Mutating a nanobody against a tail fiber assembly protein

Target, a tail fiber assembly protein (possibly a single domain): MIYFSATTGGFYPQEWKEEYLATGSWPDDALLLTKKEQTKYWKHVPATGKMLGVMKGRPVWLDIPPLPAPHGDTLAALARRHRDAFIKTTDSITVIDYSIDDSPLTDTQRAELTATRAAYRAWPTVENWPRVELPELPQWLLIEAVNQGYIVPDWPPVV

Starting nanobody: QVQLVESGGGSVQAGGSLRLSCAASGTTFSNFNMGWFRQAPGKEREGVAALYTRIGTTYYADSVKGRFTVSLDNAKNTVYLQMNSLKPEDTALYYCAAMFANFPSPLRPERYDYWGQGTQVTVSA

Modelled complex:
């Protein structure tokens, strides 16, 4: 039996569950794959142009996101694309009646969402940009963003 | 059909630096978690560094923490190991490896599904 975590984008074999629990590394959002999902995604190399992604908490084959612009783009342009991907993906979470498990966002969560999006919009103004990490996300927001299709970028690039 | 190829090994004086590269063919690193391992003659293979590529989390052996850095260049589909402040004890054959799952203890070699052939690093006193 294989579990999948939307927040880590990773697979978790049940046969190792005792070790995961002993190290505190079993994800809180682990979901058991269906037989179809396991046959389609577990230990499969994706087809050309595809990568493993997450849709509604489940694994899916996605088209590889737009590559950094071929050699002609600046590092700054690539950084802005990552910022824009976060903002665009979390737009759906900003709707006034957004709910998690039939409960609306708390006032604290709504304030965190607003503050995090503001930090992303201001990210290009921070010192040493664009070679700095993206702003951190509260855990609940990371989970919800990934559930809405957000792909956590690998940033900054190492020289 | 996934192939991993290491490069960048060589000889260096103690205190020097090297950068190892691991290139993949047949897939992108976004589908795998990556590790760097090393094996000195007569010793068991040991984990050096690991990267959970989708979330960016890194792990290091205590013996290399602060000196070695693992990173991924998605555009080149290449994982790097930057090795600074090298010591004679770092002399070994270095391997890159890839695994499908987010296994616990990512510095343990038995979790890894694919392996490169290795690149030699020699650090002279």
């Amino acid at each position: 039996m294989i579990y999948f975590s939307a927040t880590t984008g990773g697979f978790y074999p049940q046969e190792w569950k005792e070790e995961y629990l002993a190290t505190g590394s079993w994800p809180d959002d682990a979901l058991l794959l269906t037989k179809k999902e396991q046959t389609k995604y577990w230990k499969h190399v994706p087809a050309t142009g595809k990568m493993l992604g997450v849709m509604k908490g489940r694994p899916v084959w996605l088209d590889i996101p737009p590559l950094p612009a071929p050699h002609g783009d600046t590092l700054a342009a690539l950084a802005r694309r990552h910022r824009d991907a976060f903002i665009k993906t979390t737009d759906s979470i900003t709707v006034i009646d957004y709910s998690i498990d039939d409960s609306p966002l708390t006032d604290t969560q709504r304030a965190e969402l607003t503050a995090t999006r503001a930090a992303y919009r201001a990210w290009p103004t921070v010192e040493n940009w664009p070679r700095v990490e993206l702003p951190e996300l509260p855990q609940w927001l990371l989970i919800e963003a990934v559930n809405q299709g957000y792909i956590v970028p690998d940033w900054p690039p190492v020289v | 059909q996934v192939q991993l190829v290491e490069s960048g090994g060589g000889s260096v004086q103690a205190g020097g630096s090297l950068r190892l590269s691991c290139a993949a063919s047949g897939t992108t690193f976004s589908n795998f978690n990556m590790g760097w391992f090393r094996q000195a003659p007569g010793k068991e293979r040991e984990g050096v560094a690991a990267l959970y590529t989708r979330i960016g989390t890194t792990y290091y052996a205590d013996s290399v923490k602060g000196r070695f850095t693992v990173s991924l260049d998605n555009a080149k589909n290449t994982v790097y190991l930057q090795m600074n402040s090298l010591k004679p004890e770092d002399t070994a054959l270095y391997y890159c490896a890839a695994m499908f799952a987010n296994f616990p203890s990512p510095l343990r070699p038995e979790r890894y599904d694919y392996w490169g052939q290795g690149t030699q690093v020699t650090v002279s006193a």

The site combines target strands (Gly9 to Pro13, Lys50 to Leu52), a helix bearing Glu19 and Tyr20, and loops that include Thr8, Trp16 and Trp42 to Pro46. The binder's CDR3 supplies most of the contacts, while its CDR1 lies by target Pro46 and Leu52 and its CDR2 by target Thr8 and Gly9. Numbering is sequential along each chain and follows no antibody scheme.

The structures are computed, and each mutation's effect is inferred from a model's assessment of the interface; nothing is measured. Every variant is made from, and compared with, the incumbent, the best design so far.

What does p.Arg54Tyr do in CDR2 of the starting nanobody?

Prediction: The mutation is neutral, and the starting design remains the incumbent. Binder Arg54 rests against target Gly9 and hydrogen-bonds to its backbone. Tyrosine gives up that bond but lies across target Thr8 and Gly9. The binder shifts, and its Asn31 trades a hydrogen bond to the backbone of target Leu52 for one to that of His44. Gains and losses plausibly cancel.

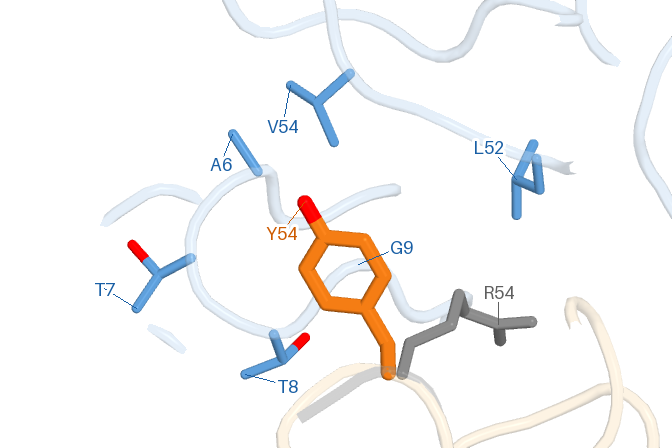
The p.Arg54Tyr site near target Thr8, Gly9 and Leu52, with the old side chain gray, the new one orange and target residues blue. Each close-up shows one of several predicted models, with close polar atoms joined by dashes; the text goes by what most predictions agree on, which may be fewer bonds.

How does p.Phe32Trp + p.Arg54Ile + p.Asp113Tyr fare?

Prediction: The combination is deleterious and is dropped. The variant cannot be placed reliably, so only the old contacts offer clues. Isoleucine cannot make binder Arg54's hydrogen bond to target Gly9, tyrosine cannot keep binder Asp113's salt bridge with target Lys43, and tryptophan adds bulk where binder Phe32 grazes target Val45. Any of these could contribute.

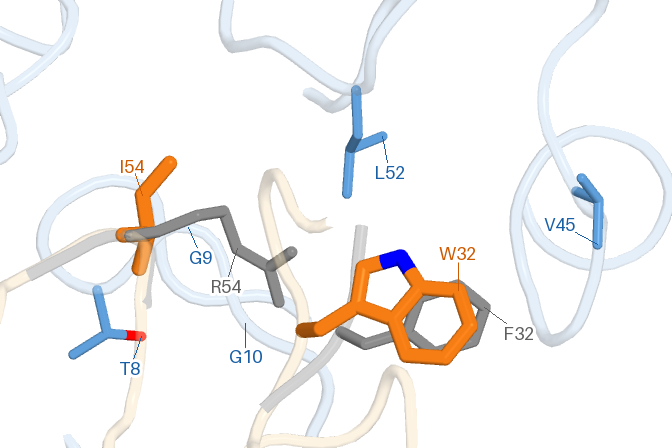
Mutations p.Arg54Ile and p.Phe32Trp, laid onto the earlier pose near target Gly9, Val45 and Leu52.

Does p.Ser30Phe in CDR1 make a difference?

Prediction: It is neutral and is not kept. Binder Ser30 only brushes target Met51, whereas phenylalanine settles against it. An aromatic ring suits methionine, but this added contact appears to count for little.

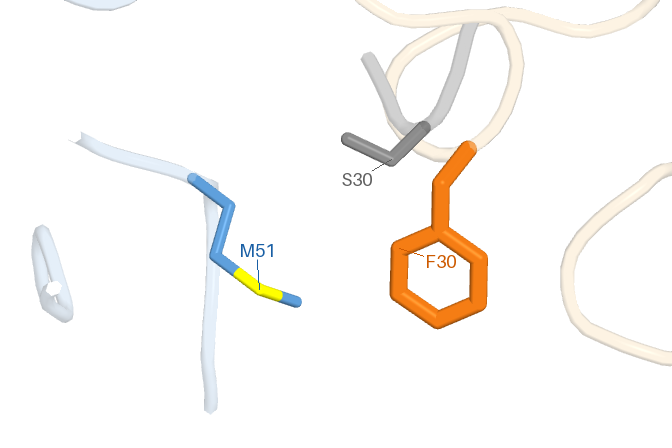
Mutation p.Ser30Phe beside target Met51.

What follows from p.Asn102Pro in CDR3?

Prediction: The effect is neutral, and the incumbent stands. Binder Asn102 makes a backbone-to-backbone hydrogen bond with target Phe11 and both touches and hydrogen-bonds to target Tyr12. Proline, with no backbone NH or polar side chain, loses both bonds. In a shifted pose it contacts target Gly10 and Tyr12 and keeps the bond from its own backbone to target Tyr20, so packing may make up for the loss.

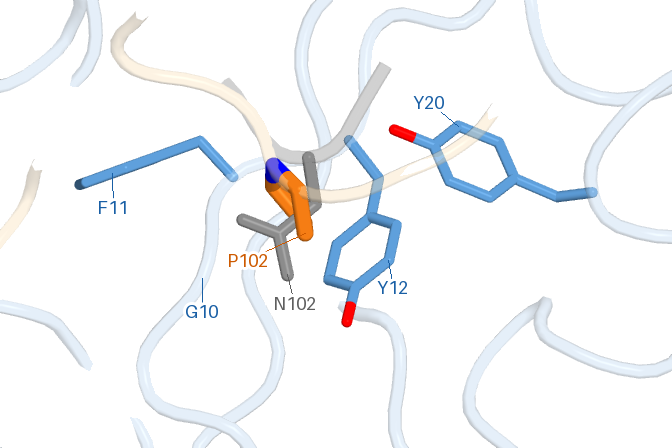
Mutation p.Asn102Pro among target Gly10, Phe11, Tyr12 and Tyr20.

What happens when p.Ala101Ser adds a hydroxyl to CDR3?

Prediction: Serine is deleterious, so alanine stays. Binder Ala101 nestles against target Pro13 and Trp42. No dependable pose emerges for the variant, but a likely cost is burying a polar group between nonpolar rings without a hydrogen-bond partner.

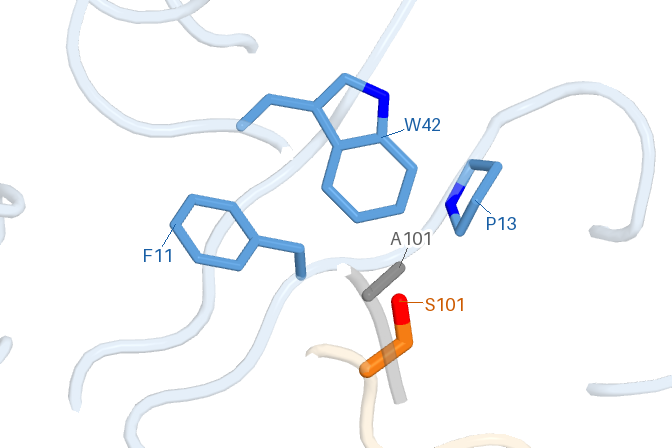
Mutation p.Ala101Ser with target Phe11, Pro13 and Trp42.

And what of p.Ala101Leu at the same position?

Prediction: This too is deleterious and is discarded. Its placement is again uncertain. Leucine is nonpolar, like the faces of target Pro13 and Trp42, but may be too large for the space. Together with the serine result, this suggests that binder position 101 needs to be both small and nonpolar.

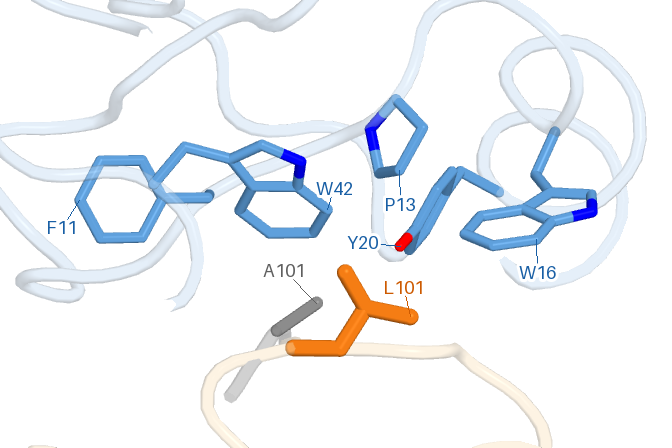
Mutation p.Ala101Leu with target Phe11, Pro13, Trp16, Tyr20 and Trp42.

How does the interface respond to p.Ser105Thr?

Prediction: The change is neutral and is not carried forward. Binder Ser105 hydrogen-bonds to target Glu19, while threonine, in a shifted pose, only just reaches that residue. The bond therefore seems dispensable.

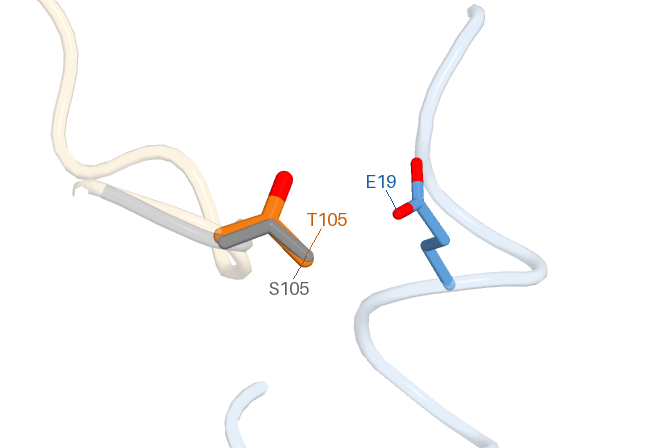
Mutation p.Ser105Thr next to target Glu19.

What is the effect of p.Asn31Asp + p.Phe32Asn + p.Ser105Pro?

Prediction: The set is strongly deleterious and is rejected. The variant has no trustworthy pose. In the incumbent, binder Asn31 touches target Pro46 and hydrogen-bonds to the backbone of target Leu52, and aspartate would replace its donor group with a charge. The binder also loses the Phe32 ring near target Val45 and the Ser105 hydroxyl that bonds to target Glu19, while proline may constrain CDR3. The blame cannot be apportioned.

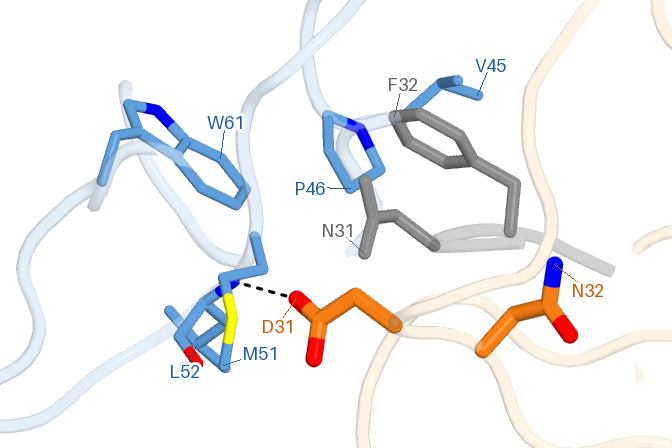
Mutations p.Asn31Asp and p.Phe32Asn near target Val45, Pro46, Met51 and Leu52.

Back in CDR2, what does p.Arg54Phe do?

Prediction: Phenylalanine is neutral, leaving the incumbent in place. Like tyrosine, it exchanges the hydrogen bond to target Gly9 for contact across Thr8 and Gly9. The pose moves, and binder Ser30 takes over the bond to the backbone of target Leu52 as binder Asn31 turns to that of target His44. This part of the interface seems to allow alternative arrangements of similar merit.

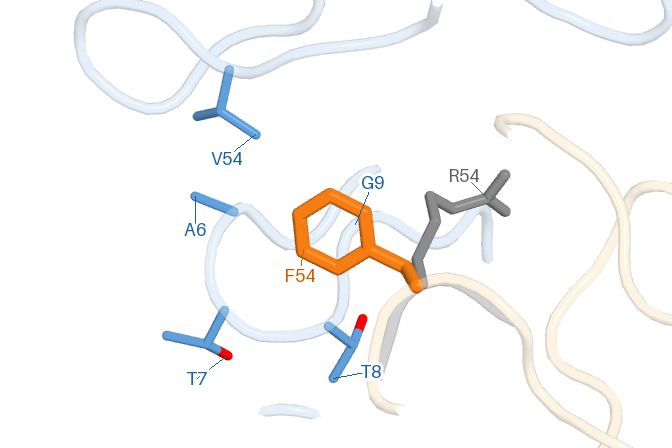
Mutation p.Arg54Phe near target Thr7, Thr8 and Gly9.

How does p.Phe32Leu + p.Phe103Leu + p.Pro104Asn compare with the incumbent?

Prediction: It is strongly deleterious and is set aside. Binder Phe103 lies against target Pro13 and Trp16, binder Pro104 against target Glu19 and Tyr20, and binder Phe32 just within reach of target Val45. Removing two aromatic rings and a loop-stiffening proline could spoil this fit, but the variant cannot be positioned with confidence and no single mutation is isolated.

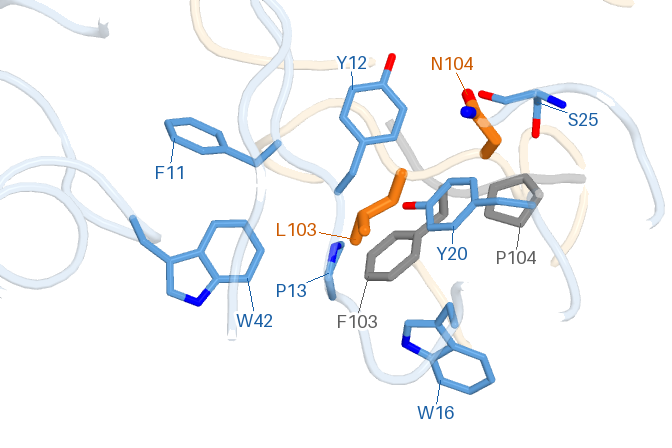
Mutations p.Pro104Asn and p.Phe103Leu, laid onto the earlier pose near target Pro13, Trp16 and Tyr20.

What happens when p.Phe103Tyr adds a hydroxyl to CDR3?

Prediction: Tyrosine is beneficial, and this variant becomes the incumbent. The ring still meets target Pro13 and Trp16, while binder Ala101 gains contact with target Phe11 and binder Pro104 with target Trp16. The loop may seat more snugly. No hydrogen bond to the target appears for the hydroxyl, so its own role is unexplained.

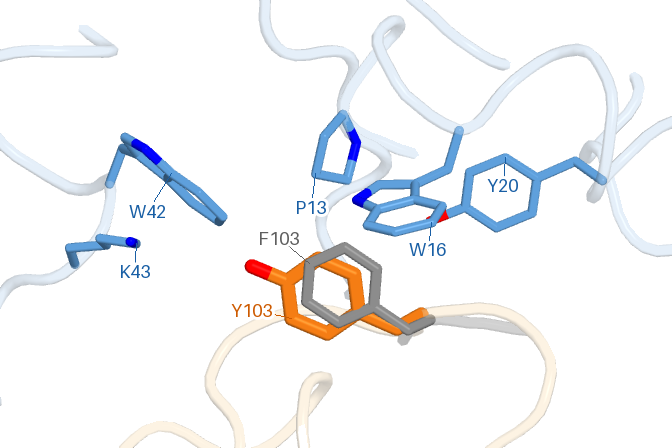
Mutation p.Phe103Tyr with target Pro13, Trp16, Tyr20, Trp42 and Lys43.

What comes of p.Gly26Ser + p.Phe29Leu + p.Arg54Lys?

Prediction: Together they are beneficial, and all three join Tyr103 in the new incumbent. Binder position 26 moves its glancing contact from target Val45 and Pro46 to Thr48, and binder position 29 has no persistent target contact before or after. Binder Arg54 by now touches target Gly9 and Leu52 and bonds to both backbones; lysine keeps the Gly9 contact and the Leu52 bond. Elsewhere, binder Thr28 comes to rest on target Ile64 and binder Phe32 on target Val45. A better-seated CDR1 is a reasonable inference, though no one mutation can take the credit.

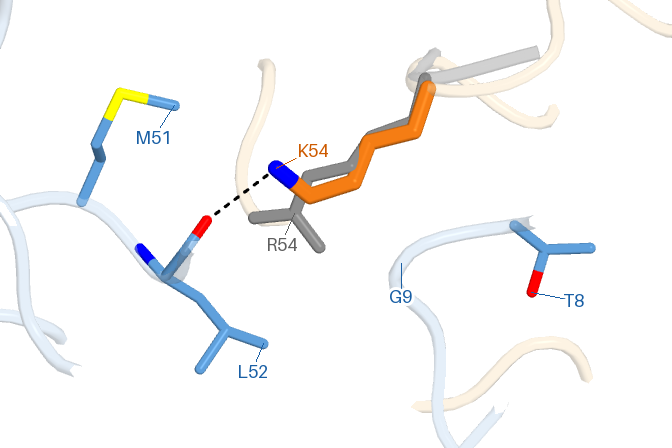
Mutation p.Arg54Lys with target Thr8, Gly9, Met51 and Leu52.

What does a positive charge, introduced by p.Pro104Lys, do to CDR3?

Prediction: The mutation is strongly deleterious, and proline is retained. Binder Pro104 fits against target Trp16, Glu19 and Tyr20. Lysine might in principle pair with the glutamate, yet the variant finds no reliable pose. Proline's compact ring and its restraint on the backbone probably matter more here than charge.

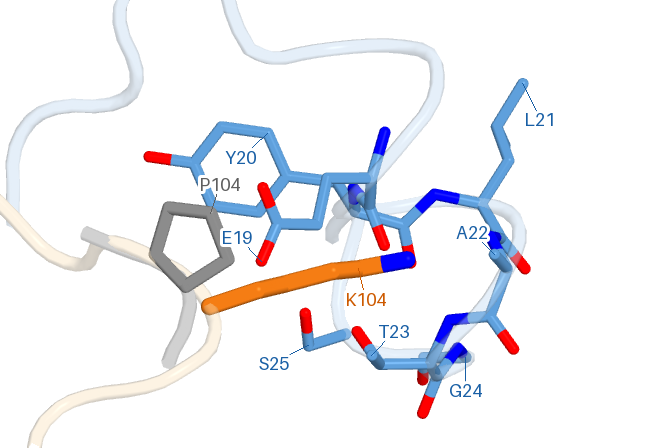
Mutation p.Pro104Lys, laid onto the earlier pose near target Glu19, Tyr20 and Thr23.

How does the reversion p.Tyr103Phe fare in the present background?

Prediction: Going back is deleterious, so tyrosine stays. Either ring contacts target Pro13 and Trp16, and the contacts do not account for the difference. The preference for tyrosine nevertheless holds in two sequence backgrounds.

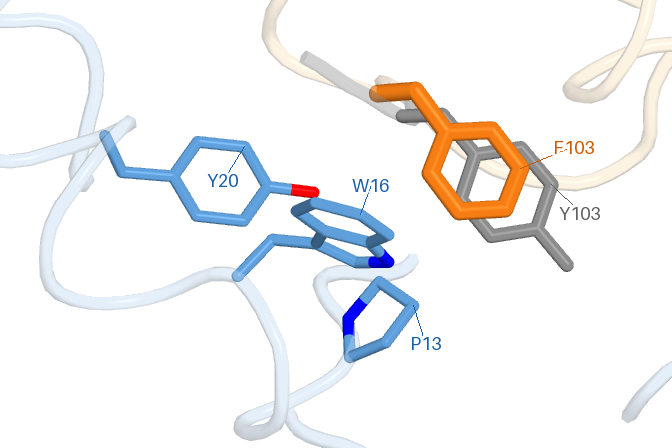
Mutation p.Tyr103Phe beside target Pro13, Trp16 and Tyr20.

What results when p.Arg111Tyr exchanges a charge for a ring?

Prediction: The exchange is strongly beneficial and gives a new incumbent. Binder Arg111 lies against target Trp16 and forms a salt bridge with target Glu19. Tyrosine keeps the tryptophan contact, and binder Arg108 takes up the bridge to Glu19. Binder Asp113 regains the salt bridge to target Lys43 seen in the starting design, and binder Tyr114 meets target Val45. An aromatic partner may suit the tryptophan better, at little cost when another arginine can serve the glutamate.

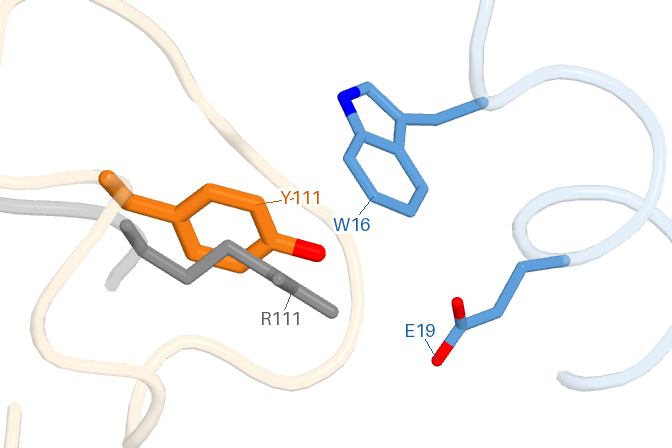
Mutation p.Arg111Tyr with target Trp16 and Glu19.

Does removing a hydroxyl through p.Tyr114Phe matter?

Prediction: The removal is neutral, and the incumbent keeps tyrosine. Both rings rest on target Val45, which binder Gln1 also reaches in the variant. The contact seems to depend on the ring, as expected against a nonpolar valine.

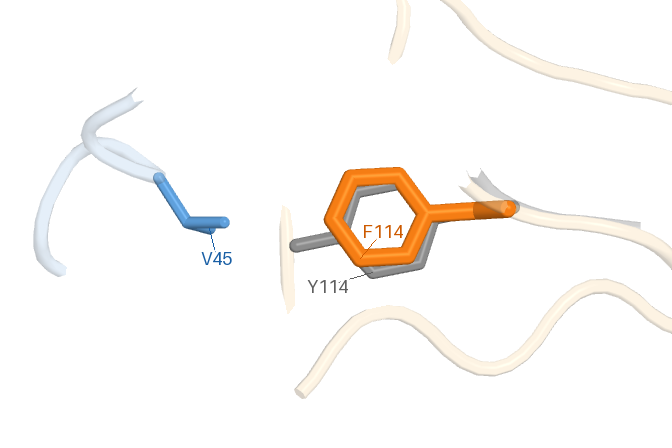
Mutation p.Tyr114Phe next to target Val45.

What is the outcome of p.Ile55Tyr in CDR2?

Prediction: It is deleterious and is not adopted. Binder Ile55 leans on target Thr8. Tyrosine preserves that contact and adds hydrogen bonds to the backbones of target Thr7 and Thr8, so the contacts alone do not explain the result. Possibly the new bonds fail to repay the cost of shedding water and accommodating a larger ring.

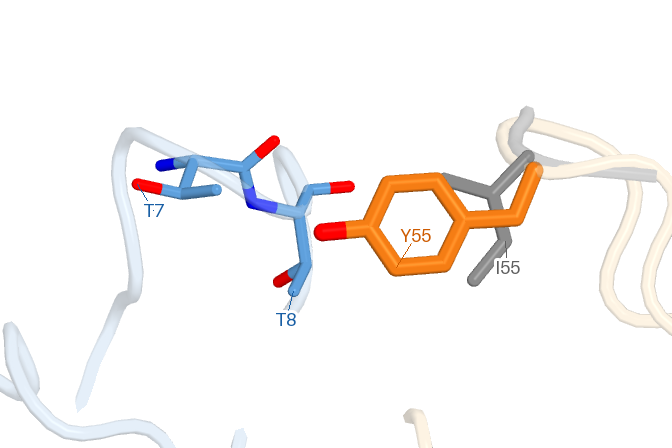
Mutation p.Ile55Tyr beside target Thr7 and Thr8.

The best design overall carries p.Gly26Ser + p.Phe29Leu + p.Arg54Lys + p.Phe103Tyr + p.Arg111Tyr. Relative to the start, this set is predicted to be strongly beneficial, and the interface is modelled with confidence.

Final nanobody: QVQLVESGGGSVQAGGSLRLSCAASSTTLSNFNMGWFRQAPGKEREGVAALYTKIGTTYYADSVKGRFTVSLDNAKNTVYLQMNSLKPEDTALYYCAAMFANYPSPLRPEYYDYWGQGTQVTVSA

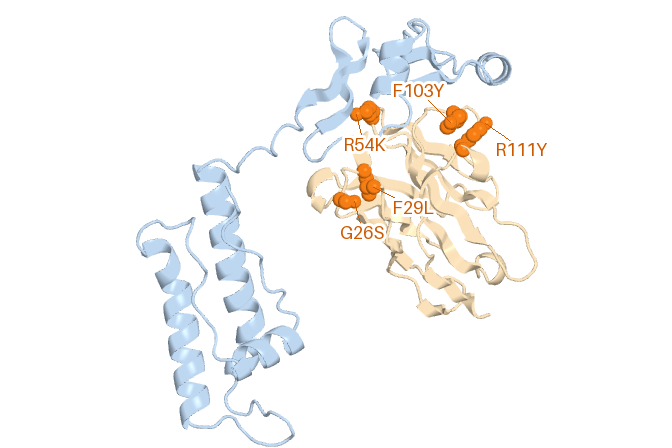
The whole final complex, with the target pale blue, the binder pale orange and the side chains that differ from the start as orange spheres.

Against this target, the predictions favor an interface carried by CDR3. Binder Phe100 covers target Trp42 to Val45, although it is never varied. Binder position 101 is best left a small, nonpolar alanine against target Phe11, Pro13 and Trp42, and position 104 a proline against target Trp16, Glu19 and Tyr20. Tyrosine is favored at binder positions 103 and 111, both touching target Trp16. Around this core, binder Arg108 and Asp113 pair with target Glu19 and Lys43, respectively.

In the other loops, the predictions favor binder Ser26, Leu29 and Lys54 as a group, with Asn31 bonding to the target backbone and isoleucine preferred to tyrosine at 55. Binder positions 30, 54, 102, 105 and 114 tolerate the single substitutions tried, without gaining from them. The changes to avoid in the binder are polarity or bulk at 101, lysine at 104, a return to phenylalanine at 103, and the combinations tried that replace Phe32 along with other interface residues. An extra contact or hydrogen bond is not in itself a reason to expect tighter binding.